Reshaping a nanobody against an NTF2 family protein

The surface covered by this nanobody ran from one face of a helix, across several strands, and out to the neighbouring loops. It belonged to a nuclear transport factor 2 family protein from Aestuariivirga sp., possibly a single domain of it.

The target sequence: MGLDPVALVVSYHKALNRYDAEEVKRFFAPDARYLSPGVNGAIAGRDAIIAAFSAYFAEHPDQHAVDESIVALNPCAARSVWRLAATSTSTGEAYERRGTETVTFDESGLIVSVVVEDQ

The starting nanobody: QVQLVESGGSLVQPGGSLRLSCAASGRTLSHYIIGWFRQAPGKEREFVAAINWSSGSTNYADSAKGRFTLSRDNTKNTVYLQMNSLKPDDTAVYYCAAGFPFTPLTSTDSVNYWGQGTQVTVSS

The predicted pose of the binder on its target:
Amino acid sequence: MGLDPVALVVSYHKALNRYDAEEVKRFFAPDARYLSPGVNGAIAGRDAIIAAFSAYFAEHPDQHAVDESIVALNPCAARSVWRLAATSTSTGEAYERRGTETVTFDESGLIVSVVVEDQ
Amino acid sequence: QVQLVESGGSLVQPGGSLRLSCAASGRTLSHYIIGWFRQAPGKEREFVAAINWSSGSTNYADSAKGRFTLSRDNTKNTVYLQMNSLKPDDTAVYYCAAGFPFTPLTSTDSVNYWGQGTQVTVSS
Repeated sequence: MGLDPVALVVSYHKALNRYDAEEVKRFFAPDARYLSPGVNGAIAGRDAIIAAFSAYFAEHPDQHAVDESIVALNPCAARSVWRLAATSTSTGEAYERRGTETVTFDESGLIVSVVVEDQ
Repeated sequence: QVQLVESGGSLVQPGGSLRLSCAASGRTLSHYIIGWFRQAPGKEREFVAAINWSSGSTNYADSAKGRFTLSRDNTKNTVYLQMNSLKPDDTAVYYCAAGFPFTPLTSTDSVNYWGQGTQVTVSS
């Protein structure tokens, strides 16, 4: 395999924090899946994932995420424990989200799966 | 901007059925998860069910599983919540909500759009 999944997640999260949908797109395999447990459901396919990120960045321009730790689960996957600062759409006040994210890569280092679990 | 308008709230007897509608307008729904929250008097809004517009995938709160069913009509930009086997505990104002799949819709902090609400009352 020869991948460094921790380094790949670090790079991917930096692109997310720059709000650059075209940069983020380069991380994804064409048929990747993005899963958020509970109400958020799955997004299937790179094009749909990036279209959703583009709309999301426009509507949530002030969020910022920090990885508190990232560990390799195997040669092709890593899990982040993260926290994120944002503004509540309901109250307008600052709030914080916490959770985990597991990112799985194919042999070429492209993301095939992202699974997010909020705390 | 997305506008959400609920309809279909009514008084029904225990064991009865009711279908709520949430009509959306303003922009394409393909980026959103559309769902339902409810609020009983004196309680916080709680998640009921949600559907990913593009995939059709659904999620239900434990209280709704097996009794409530979500569906969508792409031609009318409408989500339906079919509620069966209604109980007095289901009495609440039901709100349609829209958010992104990147954030938990179970939290009101990241809901982008709310409807005005429709009252459901389950009473003999």

Every structure and outcome here reflects a computer model's view of the interface, and none was measured in a lab. Numbering is sequential along each chain, with no antibody scheme. Each variant was made by editing the best nanobody so far, called the reference, and was compared with it.

1. Following F100R+F102L+T103L+S110A, all in CDR3, the complex was predicted to be far less stable. Binder F100 had rested against target A55, Y56, E59 and H60, and binder F102 among target Y34, I43, A52, F53 and Y56. No reliable pose emerged. Removing two rings from this largely nonpolar patch was a plausible cause, though no edit was isolated.

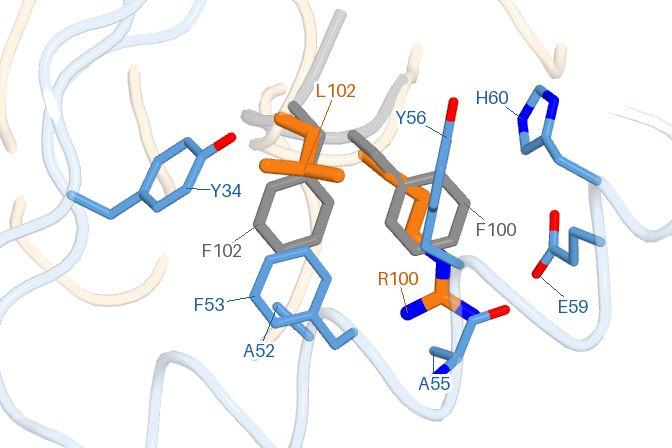
F102L and F100R, laid onto the earlier pose near target Y34, F53 and Y56, with old side chains gray, new ones orange and target residues blue. These views use one predicted model apiece and draw its polar contacts as dashes; the description keeps to bonds found in a majority of the models.

2. For H31Y+N59G+T103F+N112D, the predicted verdict was a gain. In CDR3, F103 kept threonine's contacts with target Y56 and R97, reached W82 and L84, and made a backbone hydrogen bond to S36. Binder D112 traded a hydrogen bond to target E59 for a salt bridge with R97. In CDR1, Y31 covered the same helix alanines as histidine, while G59 in CDR2 gave up a hydrogen bond to target G38. Added burial and charge pairing probably helped, and all four edits entered the reference.

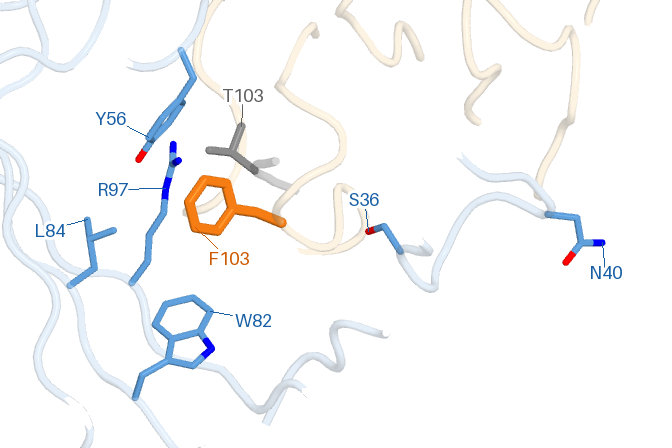
T103F beside target Y56, W82, L84 and R97.

3. Let's talk about S110T, which hurt predicted binding. The CDR3 serine's backbone had hydrogen-bonded to target R97, whereas threonine only leaned against it. Binder D109 also lost its backbone bond to that arginine, and D112 its salt bridge. The branched side chain apparently disturbed the whole arrangement.

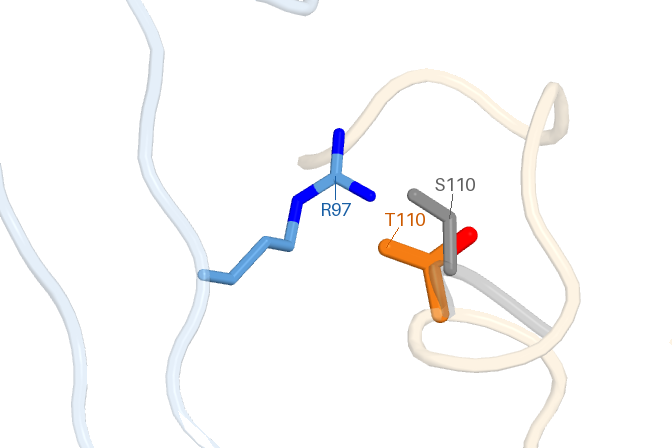
S110T beside target R97.

4. With F100N+S107P+D112S, predicted affinity worsened sharply, and the model could not settle on a pose. Binder F100 had covered the target helix, D112 had paired with target R97, and S107 had only grazed target D118. Losing a ring and a charge could explain it, as could proline constraining CDR3.

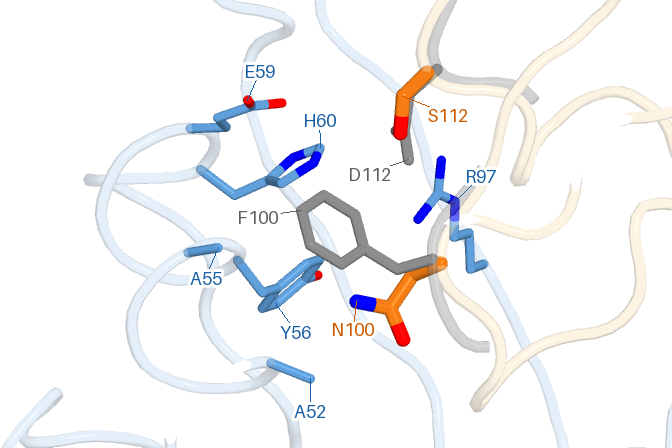
D112S and F100N, laid onto the earlier pose near target Y56, H60 and R97.

5. After F102W+F103L+T106R+D112N, the modelled complex was much less stable, with no dependable placement. Binder F102 and F103 had both touched target Y56, while T106 had hardly met the target. Tryptophan might have crowded its site, leucine offered less surface, and asparagine could not form a salt bridge with target R97.

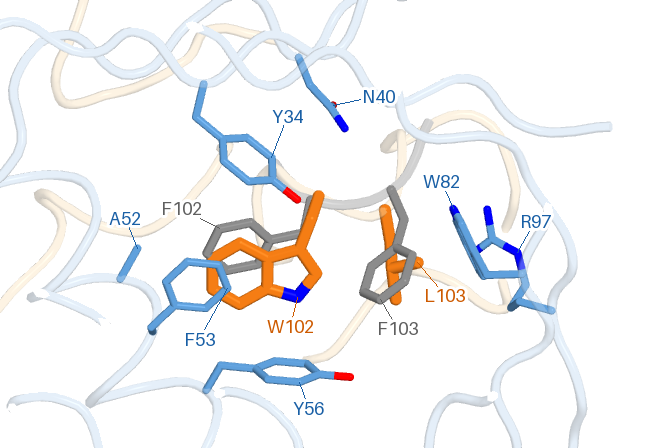
F102W and F103L with target Y34, F53, Y56 and W82.

6. The computed verdict on I33F+S55L+G59Q+F102L was a heavy loss. Binder I33 in CDR1 had touched target V39, while S55 and G59 in CDR2 had contributed little contact. The pose became uncertain. Leucine at 102 again lacked a flat ring for the target's aromatics, but three enlarged side chains could also have been responsible.

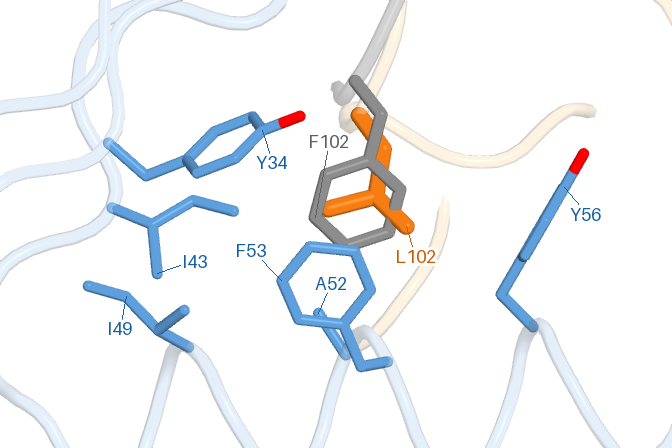
F102L among target Y34, A52, F53 and Y56.

7. Next came Y31D+G59L+F102V+S107H, which badly hurt predicted binding and left no trustworthy pose. Binder Y31 had lain over target A51, A52 and A55, which offer a carboxylate no partner. Valine also shrank position 102. These two edits seemed likelier culprits than those at the lightly engaged 59 and 107.

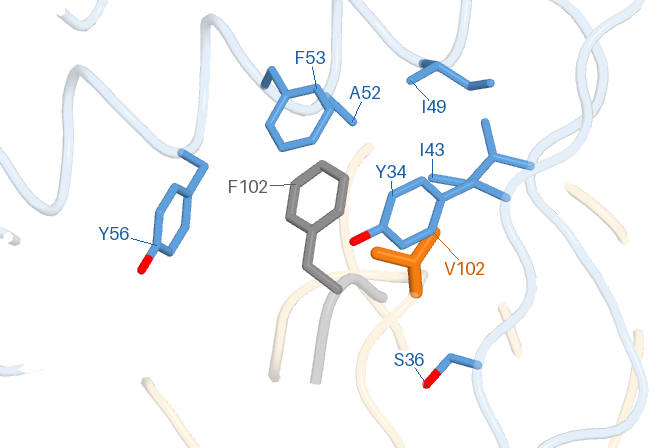
F102V, laid onto the earlier pose near target Y34, F53 and Y56.

8. Under F102Y+L105E+S107G+Y113N, expected affinity fell steeply, and the nanobody could not be placed with confidence. Binder Y113 had hydrogen-bonded to target E59, and L105 had held no steady contact. An added hydroxyl might have been unwelcome in the nonpolar site of binder F102, though four CDR3 edits left the cause open.

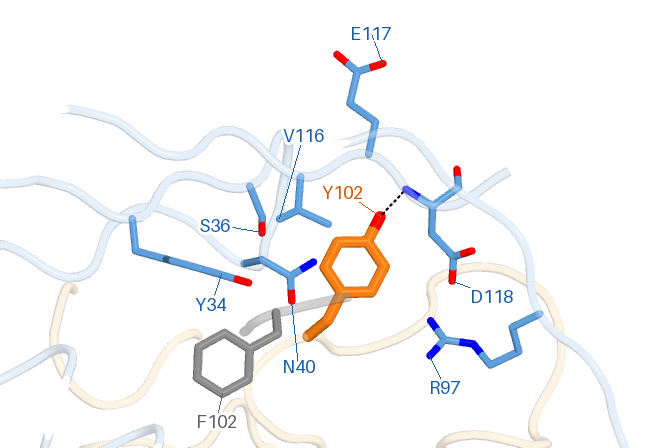
F102Y with target Y34, S36, R97 and D118.

9. Following V111Y, the complex was predicted to be more stable. Both valine and tyrosine merely brushed target R97, so direct contact did not explain it. Elsewhere, binder F102 regained target I43 and binder L105 made a backbone hydrogen bond to target S36, although binder S110 lost its bond to the arginine. Tyrosine perhaps adjusted the shape of CDR3, and it joined the reference.

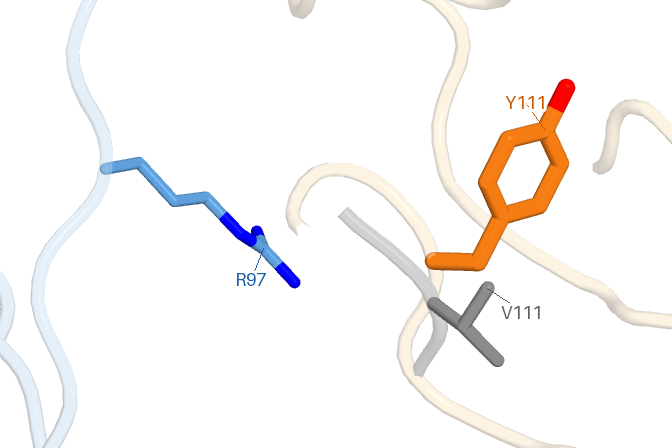
V111Y beside target R97.

10. For G59N+D109G+Y111V, the predicted verdict was a large loss, without a credible pose. Two edits restored starting residues, one undoing the tyrosine's benefit. Binder D109 had bonded to target R97 through its backbone, which glycine retains, so any harm there might have come from loosening the loop.

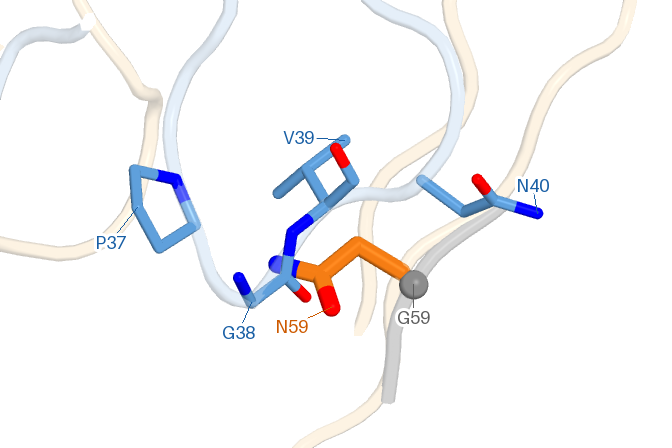
G59N, laid onto the earlier pose near target G38, V39 and N40.

11. Consider S55L+F103Y+L105G+Y113W, which weakened predicted binding. Binder Y103 added hydrogen bonds to target Y56 and R97 but lost L84. Binder G105 gave up target S36 and most contact with V39. Binder W113 touched target E59 without tyrosine's hydrogen bond, while binder L55 reached target A42. The new contacts apparently did not repay those lost.

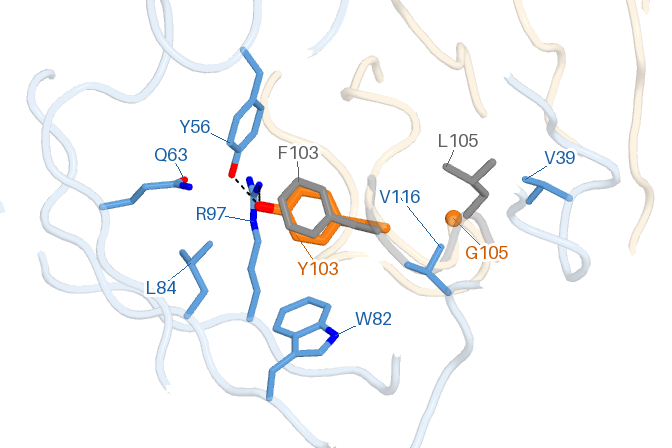
F103Y and L105G near target V39, Y56, W82 and L84.

12. With F102T, computed affinity worsened greatly. Phenylalanine had touched target Y34, I43, A52, F53 and Y56, whereas threonine kept only Y34 and F53, adding a backbone hydrogen bond to Y34. This lone edit isolated position 102, and suggested that a small polar residue left its hydrophobic site underfilled.

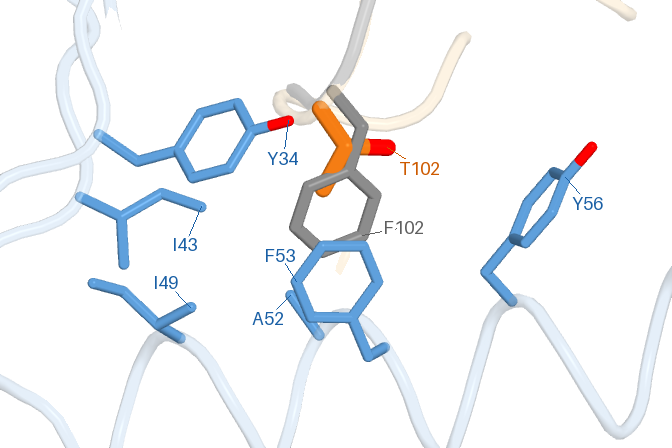
F102T among target Y34, I43, F53 and Y56.

13. After Y31F+A50K+L105G+D112A, the modelled complex was far less stable, and its geometry was unresolved. Binder F31 kept a ring for the helix alanines, but K50 put a long, charged CDR2 side chain near target V39. Binder G105 removed the leucine touching that valine, and A112 could not pair with target R97. Any of these might have contributed.

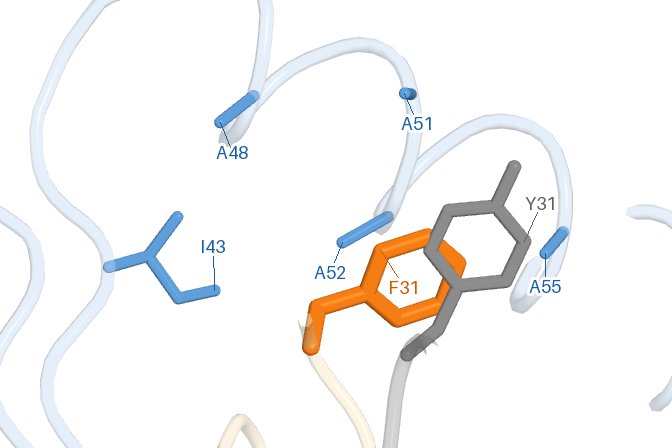
Y31F near target A51, A52 and A55.

14. The verdict on P104A was a predicted loss. This CDR3 proline had touched target W82, E117 and D118, and alanine kept only the last two. The smaller side chain probably buried too little surface.

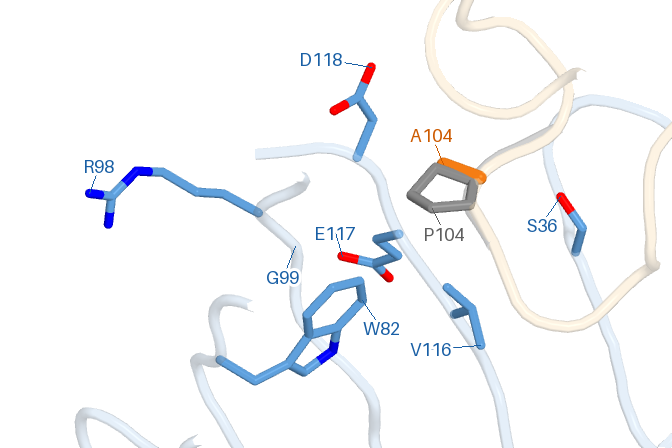
P104A near target W82, E117 and D118.

15. Let's turn to F103D+D109T+Y111V, which severely hurt predicted binding and gave no convincing pose. Binder F103 had sat against target Y56, W82, L84 and R97. Despite that arginine, burying a carboxylate there was probably costly. The variant also altered binder D109, another partner of the arginine, and removed the helpful Y111.

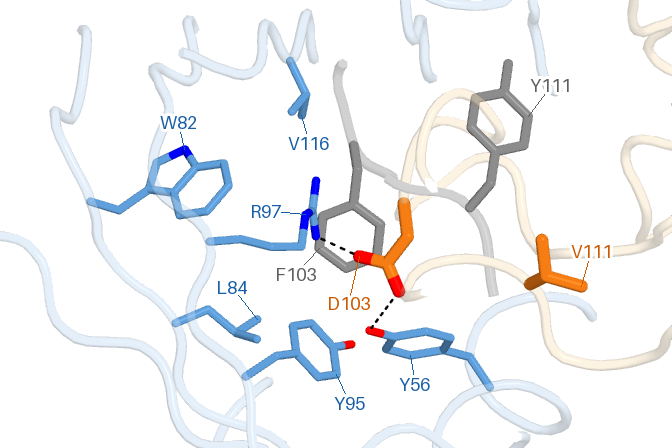
F103D and Y111V near target W82, L84 and R97.

16. Under G59K+P101K+Y113N, expected affinity dropped a long way, and no clear arrangement was found. Binder P101 had touched target I43, and G59 had skimmed the target's G38 to N40 loop. Neither place offered lysine an obvious acidic partner, and binder N113 might have been too short to reach target E59.

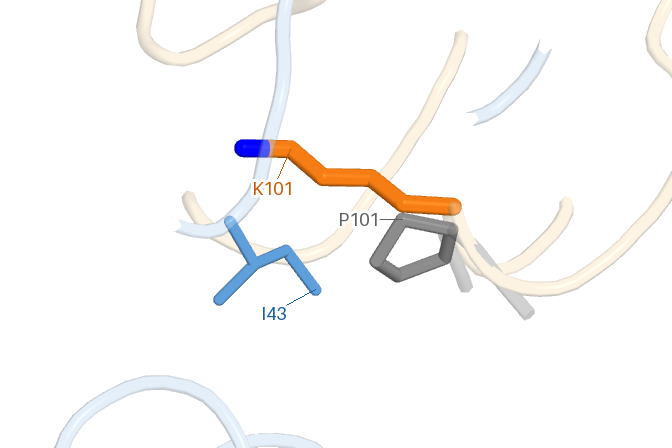
P101K beside target I43.

17. Following P101I+P104L+Y113R, the complex was predicted to be more stable. Where proline had touched only target I43, binder I101 also reached Y34, S36, G41 and A42. Binder R113 replaced a hydrogen bond to target E59 with a salt bridge and touched S90, although binder Y32 lost its own bond to that glutamate. Binder L104 kept only target D118. Broader nonpolar contact and charge pairing plausibly outweighed the losses, and all three edits were kept together.

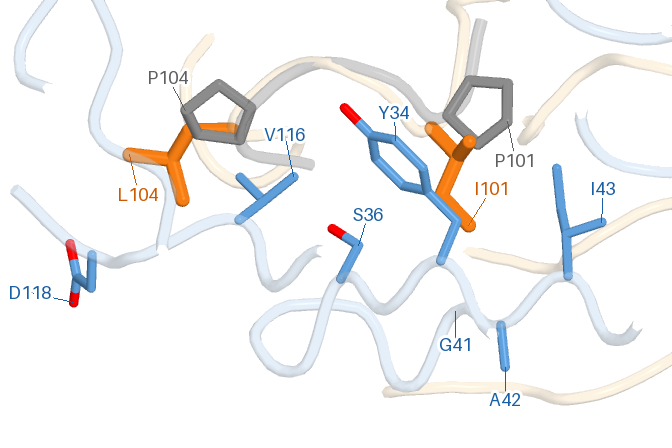
P101I and P104L near target Y34, S36, I43 and D118.

That variant was the best overall, predicted to bind far better than the start, with a confidently modelled interface. It carried H31Y+N59G+P101I+T103F+P104L+V111Y+N112D+Y113R.

The final nanobody: QVQLVESGGSLVQPGGSLRLSCAASGRTLSYYIIGWFRQAPGKEREFVAAINWSSGSTGYADSAKGRFTLSRDNTKNTVYLQMNSLKPDDTAVYYCAAGFIFFLLTSTDSYDRWGQGTQVTVSS

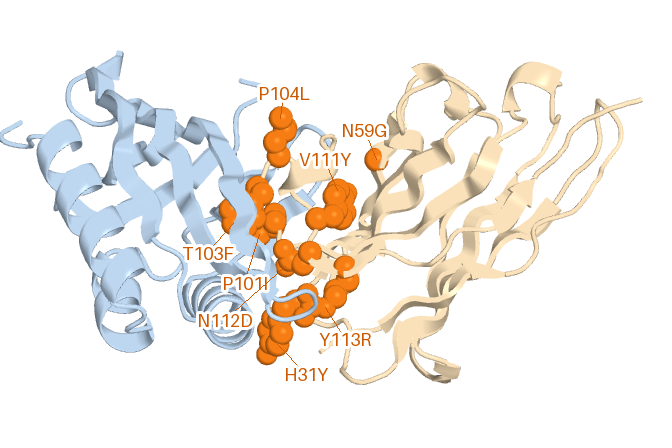
The final complex, with the target pale blue, the binder pale orange and side chains differing from the start as orange spheres.

The predictions favored a hydrophobic run in CDR3: binder F100 on the target helix, I101 by target I43, F102 among target Y34, F53 and Y56, and F103 against target W82 and L84. Around it, they favored an acid at binder 112 for target R97, arginines at binder 27 and 113 for target E59, and a backbone at binder 109 to 111 able to bond to target R97. Tyrosines at binder 31 and 111 and glycine at 59 completed the preferred design.

Single edits argued against threonine at binder 102 or 110 and alanine at 104. Combined edits suggested, less firmly, avoiding any replacement of F102, charges at binder 100, 101 or 103, and loss of the acid at 112.